Nanobody mutations at the surface of a type II secretion system F family protein

The target was a type II secretion system F family protein from Pseudomonadota, possibly a single domain of it. Its binding site was mostly helical, with a small contribution from loops.

Target sequence: SQLRARGLTPITVDPLAGAGLAQRSGRSMFVRRLSTQEQALFTRQLASLIVSGLPLDEALGALADQAERQYVHELLAGIRAEVMGGSSLSVALAQHPKDFPDIYRALVSAGEHSGNLGVVLERLATYIETRNALTS

Starting nanobody: EVQLVESGGGLVQPGGSLRLSCAASGGTISTDVMGWFRQAPGKEREFVAAILVYAGITAYADSVKGRFTISADNSKNTAYLQMNSLKPEDTAVYYCAKFIGGPDFDWGQGTLVTVSS

Computed backbone of the complex, before any changes:
Amino acid sequence: SQLRARGLTPITVDPLAGAGLAQRSGRSMFVRRLSTQEQALFTRQLASLIVSGLPLDEALGALADQAERQYVHELLAGIRAEVMGGSSLSVALAQHPKDFPDIYRALVSAGEHSGNLGVVLERLATYIETRNALTS
Amino acid sequence: EVQLVESGGGLVQPGGSLRLSCAASGGTISTDVMGWFRQAPGKEREFVAAILVYAGITAYADSVKGRFTISADNSKNTAYLQMNSLKPEDTAVYYCAKFIGGPDFDWGQGTLVTVSS
């Protein structure tokens, strides 16, 4: 179709084969929103790094570098940039309300203010992981 | 599937208090992330309060901090919102919600709170 021709050379054989191979996971590659699984993974991994003593900006950078999808890389790099500019994590997450709902951000904010960010993230991760497994 | 039923709404004078209840059935709330939202006429639904029930960690919108308290009673499988020092701008339908991951929530039916002289 004409949308498929945008930004891609239609002559190359590999784009069609790649699109077919990635049809189940490739649709998630183009979605401009975290999946529930990606939200859980981010939350878990960030919790682990924060608990281990890594500064927030370094933790976010490491997670951005390891991101499997370009959208996730861009998201985490953007959040990191806000944190490096002086924003708290909860304020940085507020720029992405589709990925981090009000409840999530409010609990993160409470964790930051009480010095319990690692605990909040760990419990949120456990909760999201458990809910995600039940819905599969 | 968990069902959420709110109760405790009503008419109250400015400065008064109400306690809202959110009874859950079809599952326990003891490990849940629960919250309250509200929607005034002509406005978008807005966040009010949240509790990570297992850890007892609570969070509040700035507009209600110091006046509202969220809590949960696992023996009654119920979340609560204690609303003190109520103002006319608190008038809204209040919804109990359970965060279920991603962008998704399970919602109650709502209970009307009217603050008016």

Numbering runs sequentially along each chain and follows no antibody scheme. All structures and outcomes were computed, not measured. Each candidate was made by mutating the incumbent, the best nanobody so far, and was compared with it.

The first candidate was Y54→W + G102→K. In CDR2, Y54 lay against target R123, while G102 in CDR3 made a backbone hydrogen bond to target Q39. Binding was expected to be far weaker than the incumbent's. No reliable complex emerged, so contacts could not explain the loss.

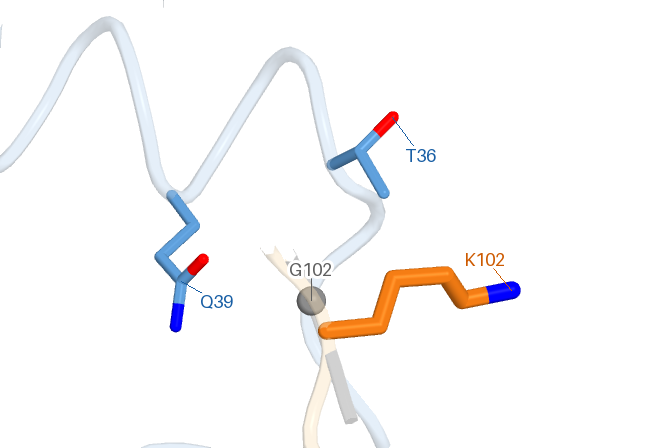
G102→K beside target T36 and Q39, with the old side chain gray, the new one orange and target residues blue. The close-ups each come from a single predicted structure, whose polar contacts are dashed; the discussion ignores those that don't recur across predictions.

Y54→H + F99→V changed the same neighbor of target R123 along with CDR3's F99, which packed against target I103, Y127 and I128. The variant seemed, in the model, to bind much less strongly. Its placement was uncertain, but valine may have been too small for that hydrophobic patch.

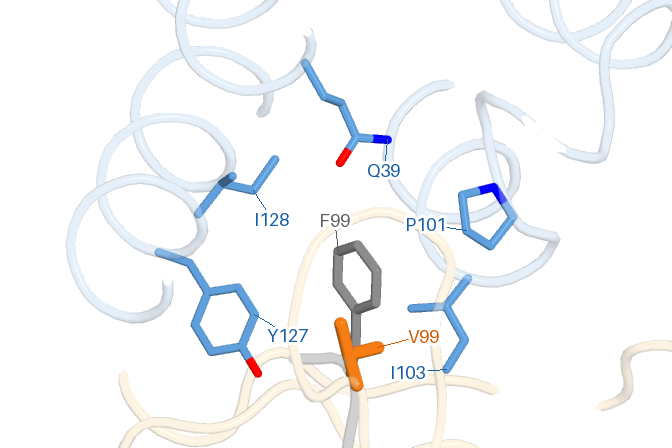
F99→V among target Q39, P101, I103, Y127 and I128.

A59→L + K98→M replaced a CDR2 alanine resting on target A106 and L107, and a CDR3 lysine near the like-charged target R131. Predicted binding was impaired. The nanobody docked differently, with L59 on target D102, I103 and A106 and a backbone hydrogen bond from M98 to target R123. Bulk at position 59 may have outweighed any relief of repulsion.

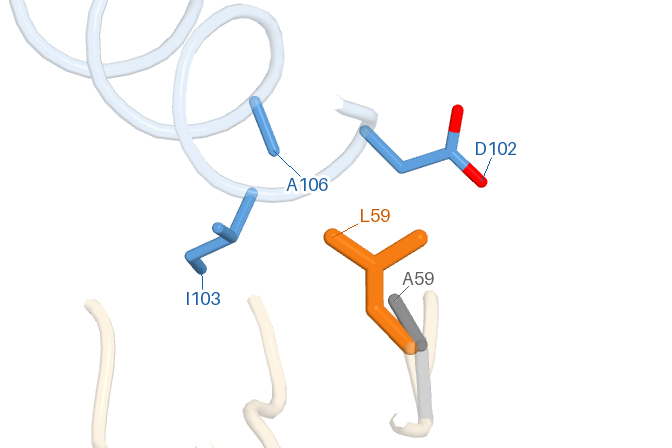
A59→L near target D102, I103 and A106, with the old binder superposed on the new pose.

T31→L + A59→I altered that alanine again, together with a CDR1 threonine that grazed target Y127. With both in place, the binder was predicted to underperform the incumbent badly. No dependable pose was found. Crowding at position 59 was again plausible, though not isolated.

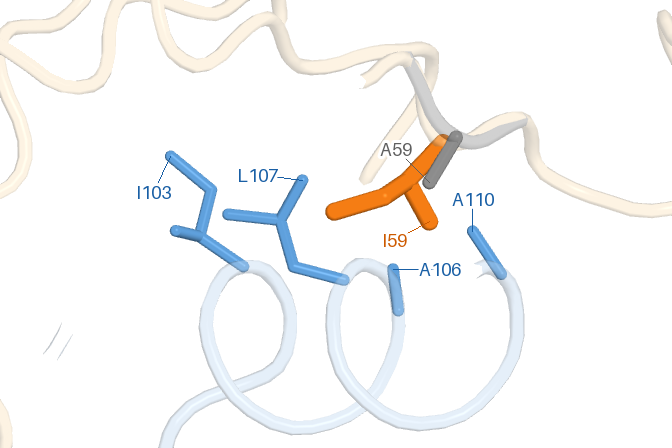
A59→I near target I103, A106, L107 and A110, with the variant superposed on the earlier pose.

G35→L + Y54→S replaced a CDR1 glycine just within reach of target I103 and the tyrosine on target R123. Computed affinity fell sharply. No credible interface remained to show which mutation was responsible.

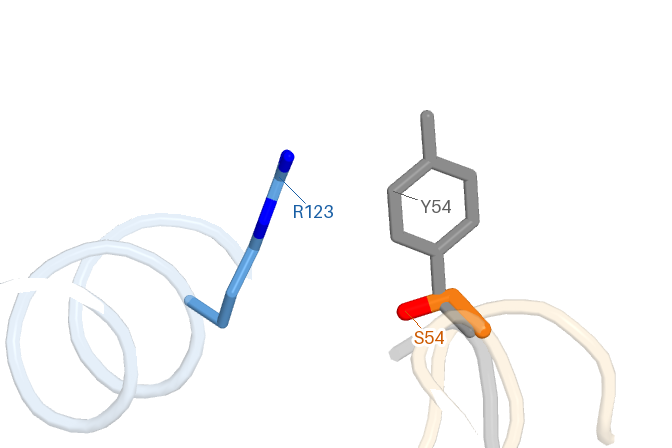
Y54→S beside target R123, with the variant superposed on the earlier pose.

I57→V + P103→I shortened a CDR2 residue lying on target V120 and replaced a CDR3 proline that skimmed target R33, K98 and P101. The prediction was a worse binder. V57 still reached target V120 and the new isoleucine stayed peripheral, but framework F37 lost its contact with target I103. Removing the proline may have loosened CDR3.

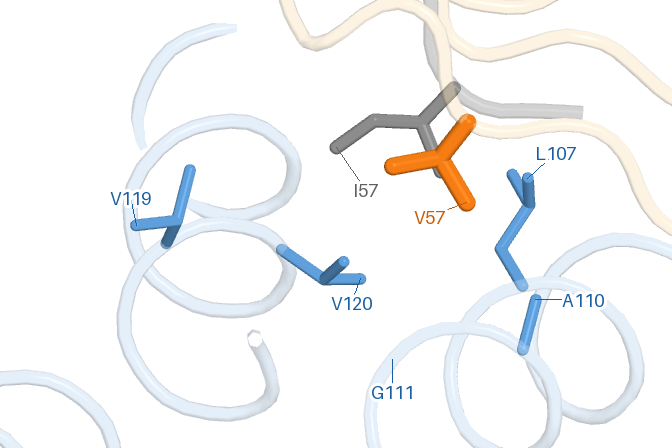
I57→V among target L107, A110, V119 and V120.

T58→E + G101→Y involved two marginal contacts, T58 with target A110 and G101 with target T36, Q39 and I128. Much weaker binding was expected, and the model settled on no clear arrangement. A tyrosine ring may not have fitted where glycine had been.

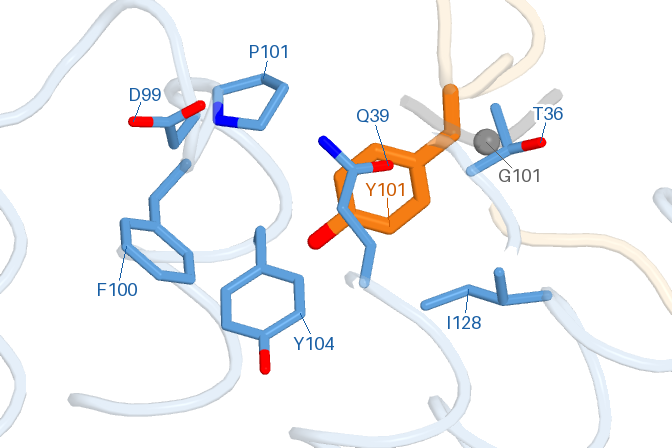
G101→Y near target T36, Q39, P101, Y104 and I128.

L52→R + Y54→F changed two CDR2 residues that lay against target R123, with L52 also meeting target L107. This variant appeared computationally to bind far less strongly. Its contacts could not be assigned, but an arginine beside target R123 would probably trade hydrophobic packing for charge repulsion.

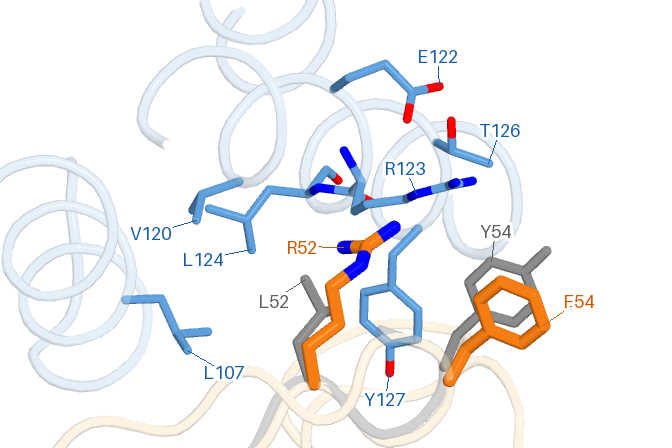
L52→R + Y54→F near target L107, R123, L124 and Y127, with the variant superposed on the earlier pose.

G35→S + I57→P revisited the glycine near target I103 and the isoleucine on target V120. Modelled binding was severely impaired, with no trustworthy pose. Proline, which restricts the backbone and lacks an amide hydrogen, may have distorted CDR2.

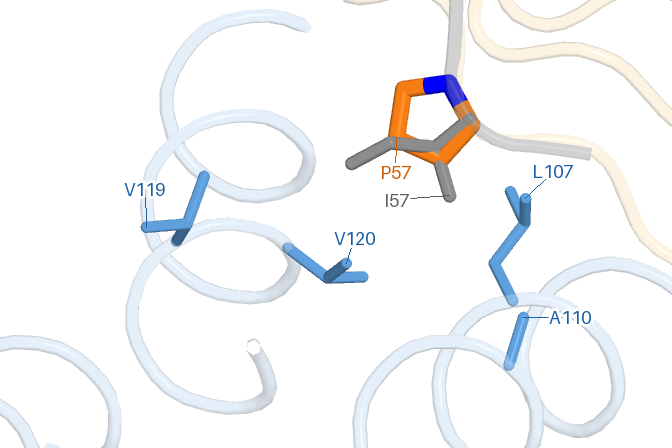
I57→P near target L107, A110, V119 and V120.

M34→L + G35→V changed adjacent CDR1 residues, both in faint contact with target I103. With these in place, the binder was predicted to fall far short of the incumbent. The complex was poorly defined, though a third loss involving G35 suggested little room there in the incumbent's pose.

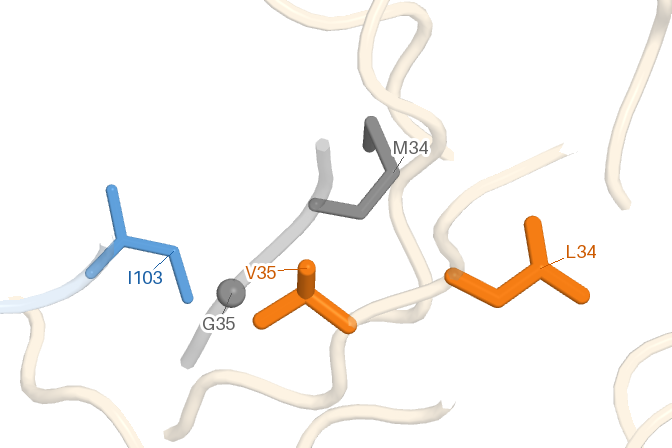
M34→L + G35→V beside target I103.

T58→V + I100→D replaced the threonine bordering target A110 and a CDR3 isoleucine packed against target R131. Predicted affinity dropped steeply, and no convincing pose was obtained. Aspartate can pair with arginine, but nonpolar contact with the arginine's long side chain may have mattered more.

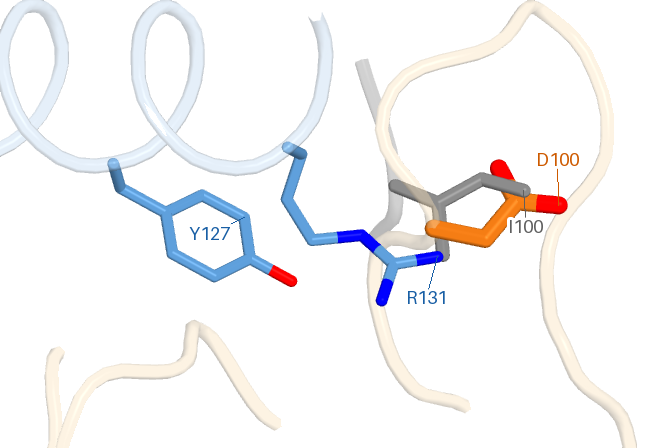
I100→D near target Y127 and R131, with the variant superposed on the earlier pose.

F99→H + G101→S altered the ring lying on target I103, Y127 and I128 and the glycine that brushed target T36, Q39 and I128. The computed result was a poorer binder. H99 packed against and hydrogen-bonded to target Y127 but left both isoleucines, while S101 found no steady partner. Gains elsewhere, including a salt bridge from binder D32 to target R131, came with losses, including the bond from binder G102 to target Q39. Polar contacts apparently could not replace hydrophobic coverage.

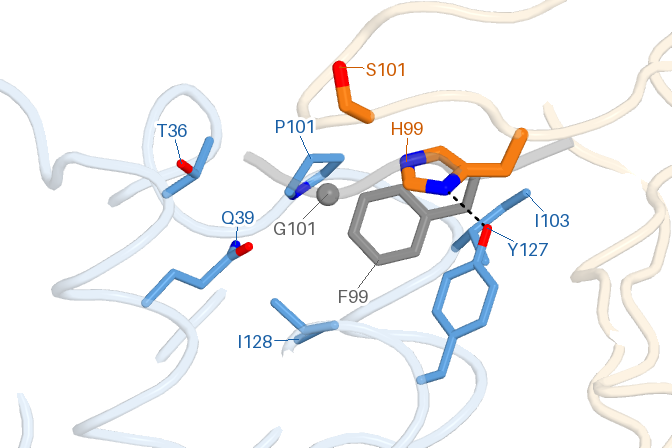
F99→H + G101→S among target Q39, I103, Y127 and I128.

V33→I + F99→W, still made on the starting design, enlarged a CDR1 valine on target Y127 and the same phenylalanine. Binding was expected to be stronger, and this candidate became the incumbent. I33 added contacts with target I103 and L107, although binder A50 lost the latter. W99 kept the phenylalanine's contacts, including its backbone hydrogen bond to target Y127, and also reached target P101 and Y104. Either mutation could have helped, but a preference for a large hydrophobic ring at position 99 would also fit the valine and histidine results.

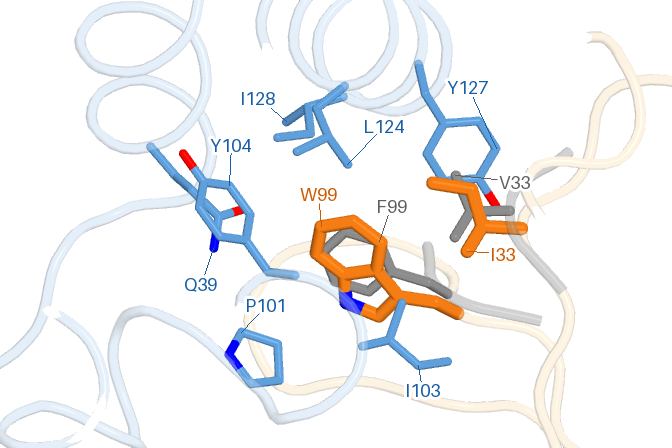
V33→I + F99→W among target P101, I103, Y104, Y127 and I128.

A50→F + I100→W enlarged a CDR2 alanine on target I103 and an isoleucine that now only grazed target Y127 and R131. In the model, the variant seemed to bind far more weakly than the new incumbent and could not be placed reliably. Target I103 was already closely surrounded, perhaps leaving no space for another ring.

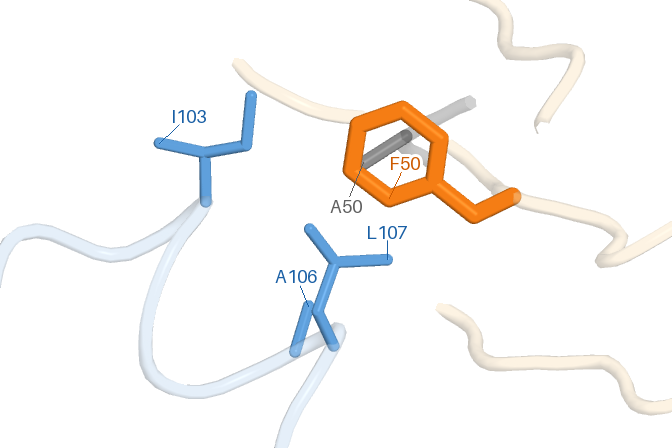
A50→F near target I103, A106 and L107.

G35→D + I57→R put charges in place of the glycine near target I103 and the isoleucine on target V120. Predicted binding was essentially unchanged, and the incumbent was retained. In a different pose, D35 hydrogen-bonded to target Y127, and R57 formed a salt bridge with target D102 while lying near the like-charged target R105. Redocking may have accommodated a side chain at position 35, with new polar contacts offsetting those given up.

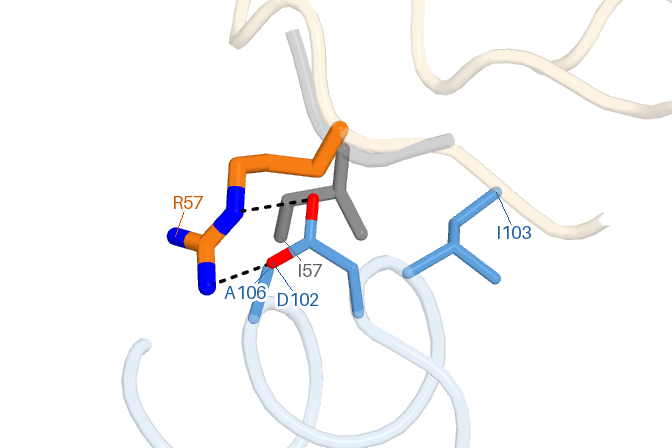
I57→R near target D102, I103 and A106, with the old binder superposed on the new pose.

L52→F + Y54→H replaced two residues that both rested on target R123. With this pair in place, the binder was predicted to outbind the incumbent, and both were carried forward. F52 spanned target R123, L124 and Y127, whereas H54 had no stable contact. Binder I33 gained a backbone hydrogen bond to target Y127, and binder I57 left target V120. The broader packing of F52 was the likelier cause. Y54→H had also appeared in the second candidate, so that loss now pointed more toward F99→V.

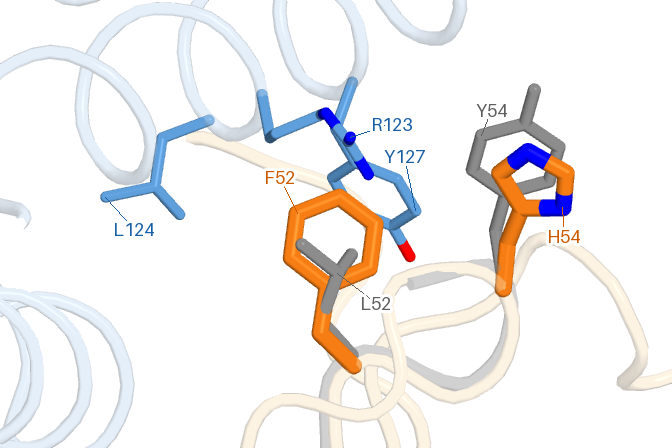
L52→F + Y54→H beside target R123, L124 and Y127.

H54→S + I100→L changed that unengaged histidine and the isoleucine at the edge of target Y127 and R131. Computed affinity rose, and both mutations were kept. S54 hydrogen-bonded to target R123, while L100 only brushed target R131. Binder I57 gained contact with target L107, and binder D32 lost a salt bridge it had been making with target R131. The new hydrogen bond may explain the gain, in which case serine's earlier poor showing probably reflected G35→L or the different background.

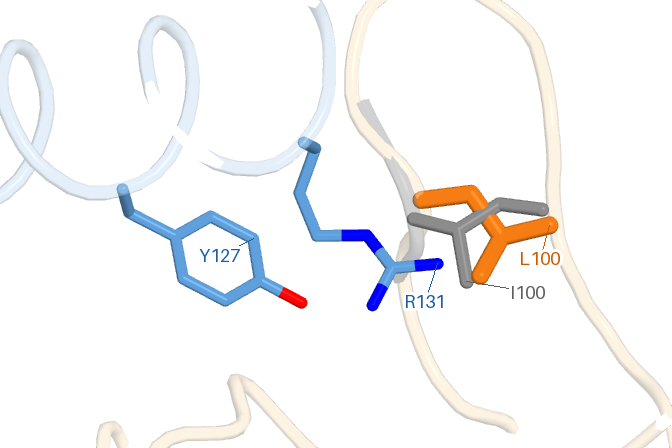
I100→L beside target Y127 and R131.

This candidate was the best overall. It carried V33→I + L52→F + Y54→S + F99→W + I100→L, had a confidently modelled interface, and was predicted to bind far better than the starting nanobody.

Final sequence: EVQLVESGGGLVQPGGSLRLSCAASGGTISTDIMGWFRQAPGKEREFVAAIFVSAGITAYADSVKGRFTISADNSKNTAYLQMNSLKPEDTAVYYCAKWLGGPDFDWGQGTLVTVSS

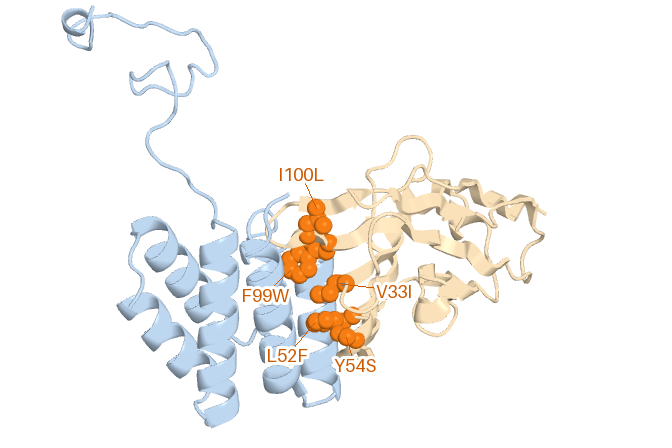
The final complex, with the target pale blue, the binder pale orange and side chains that differ from the start as orange spheres.

Overall, the predictions favored fuller hydrophobic coverage of target I103, Y104, L107, L124, Y127 and I128. On the binder, this meant tryptophan at 99, isoleucine at 33 and phenylalanine at 52, all converging on target Y127. A small hydrogen-bonding residue at 54 suited target R123, and aliphatic residues served at 57 and 100. Binder F47 and F105 added packing around target I103, and binder G102 kept its backbone bond to target Q39.

The predictions disfavored candidates with more bulk at binder A50 or A59, a smaller or more polar residue at 99, arginine at 52, proline at 57, or aspartate or tryptophan at 100. They also favored keeping glycine at 35, 101 and 102, whose replacement never accompanied a gain. Because every candidate carried two mutations, these preferences for individual positions remain inferences.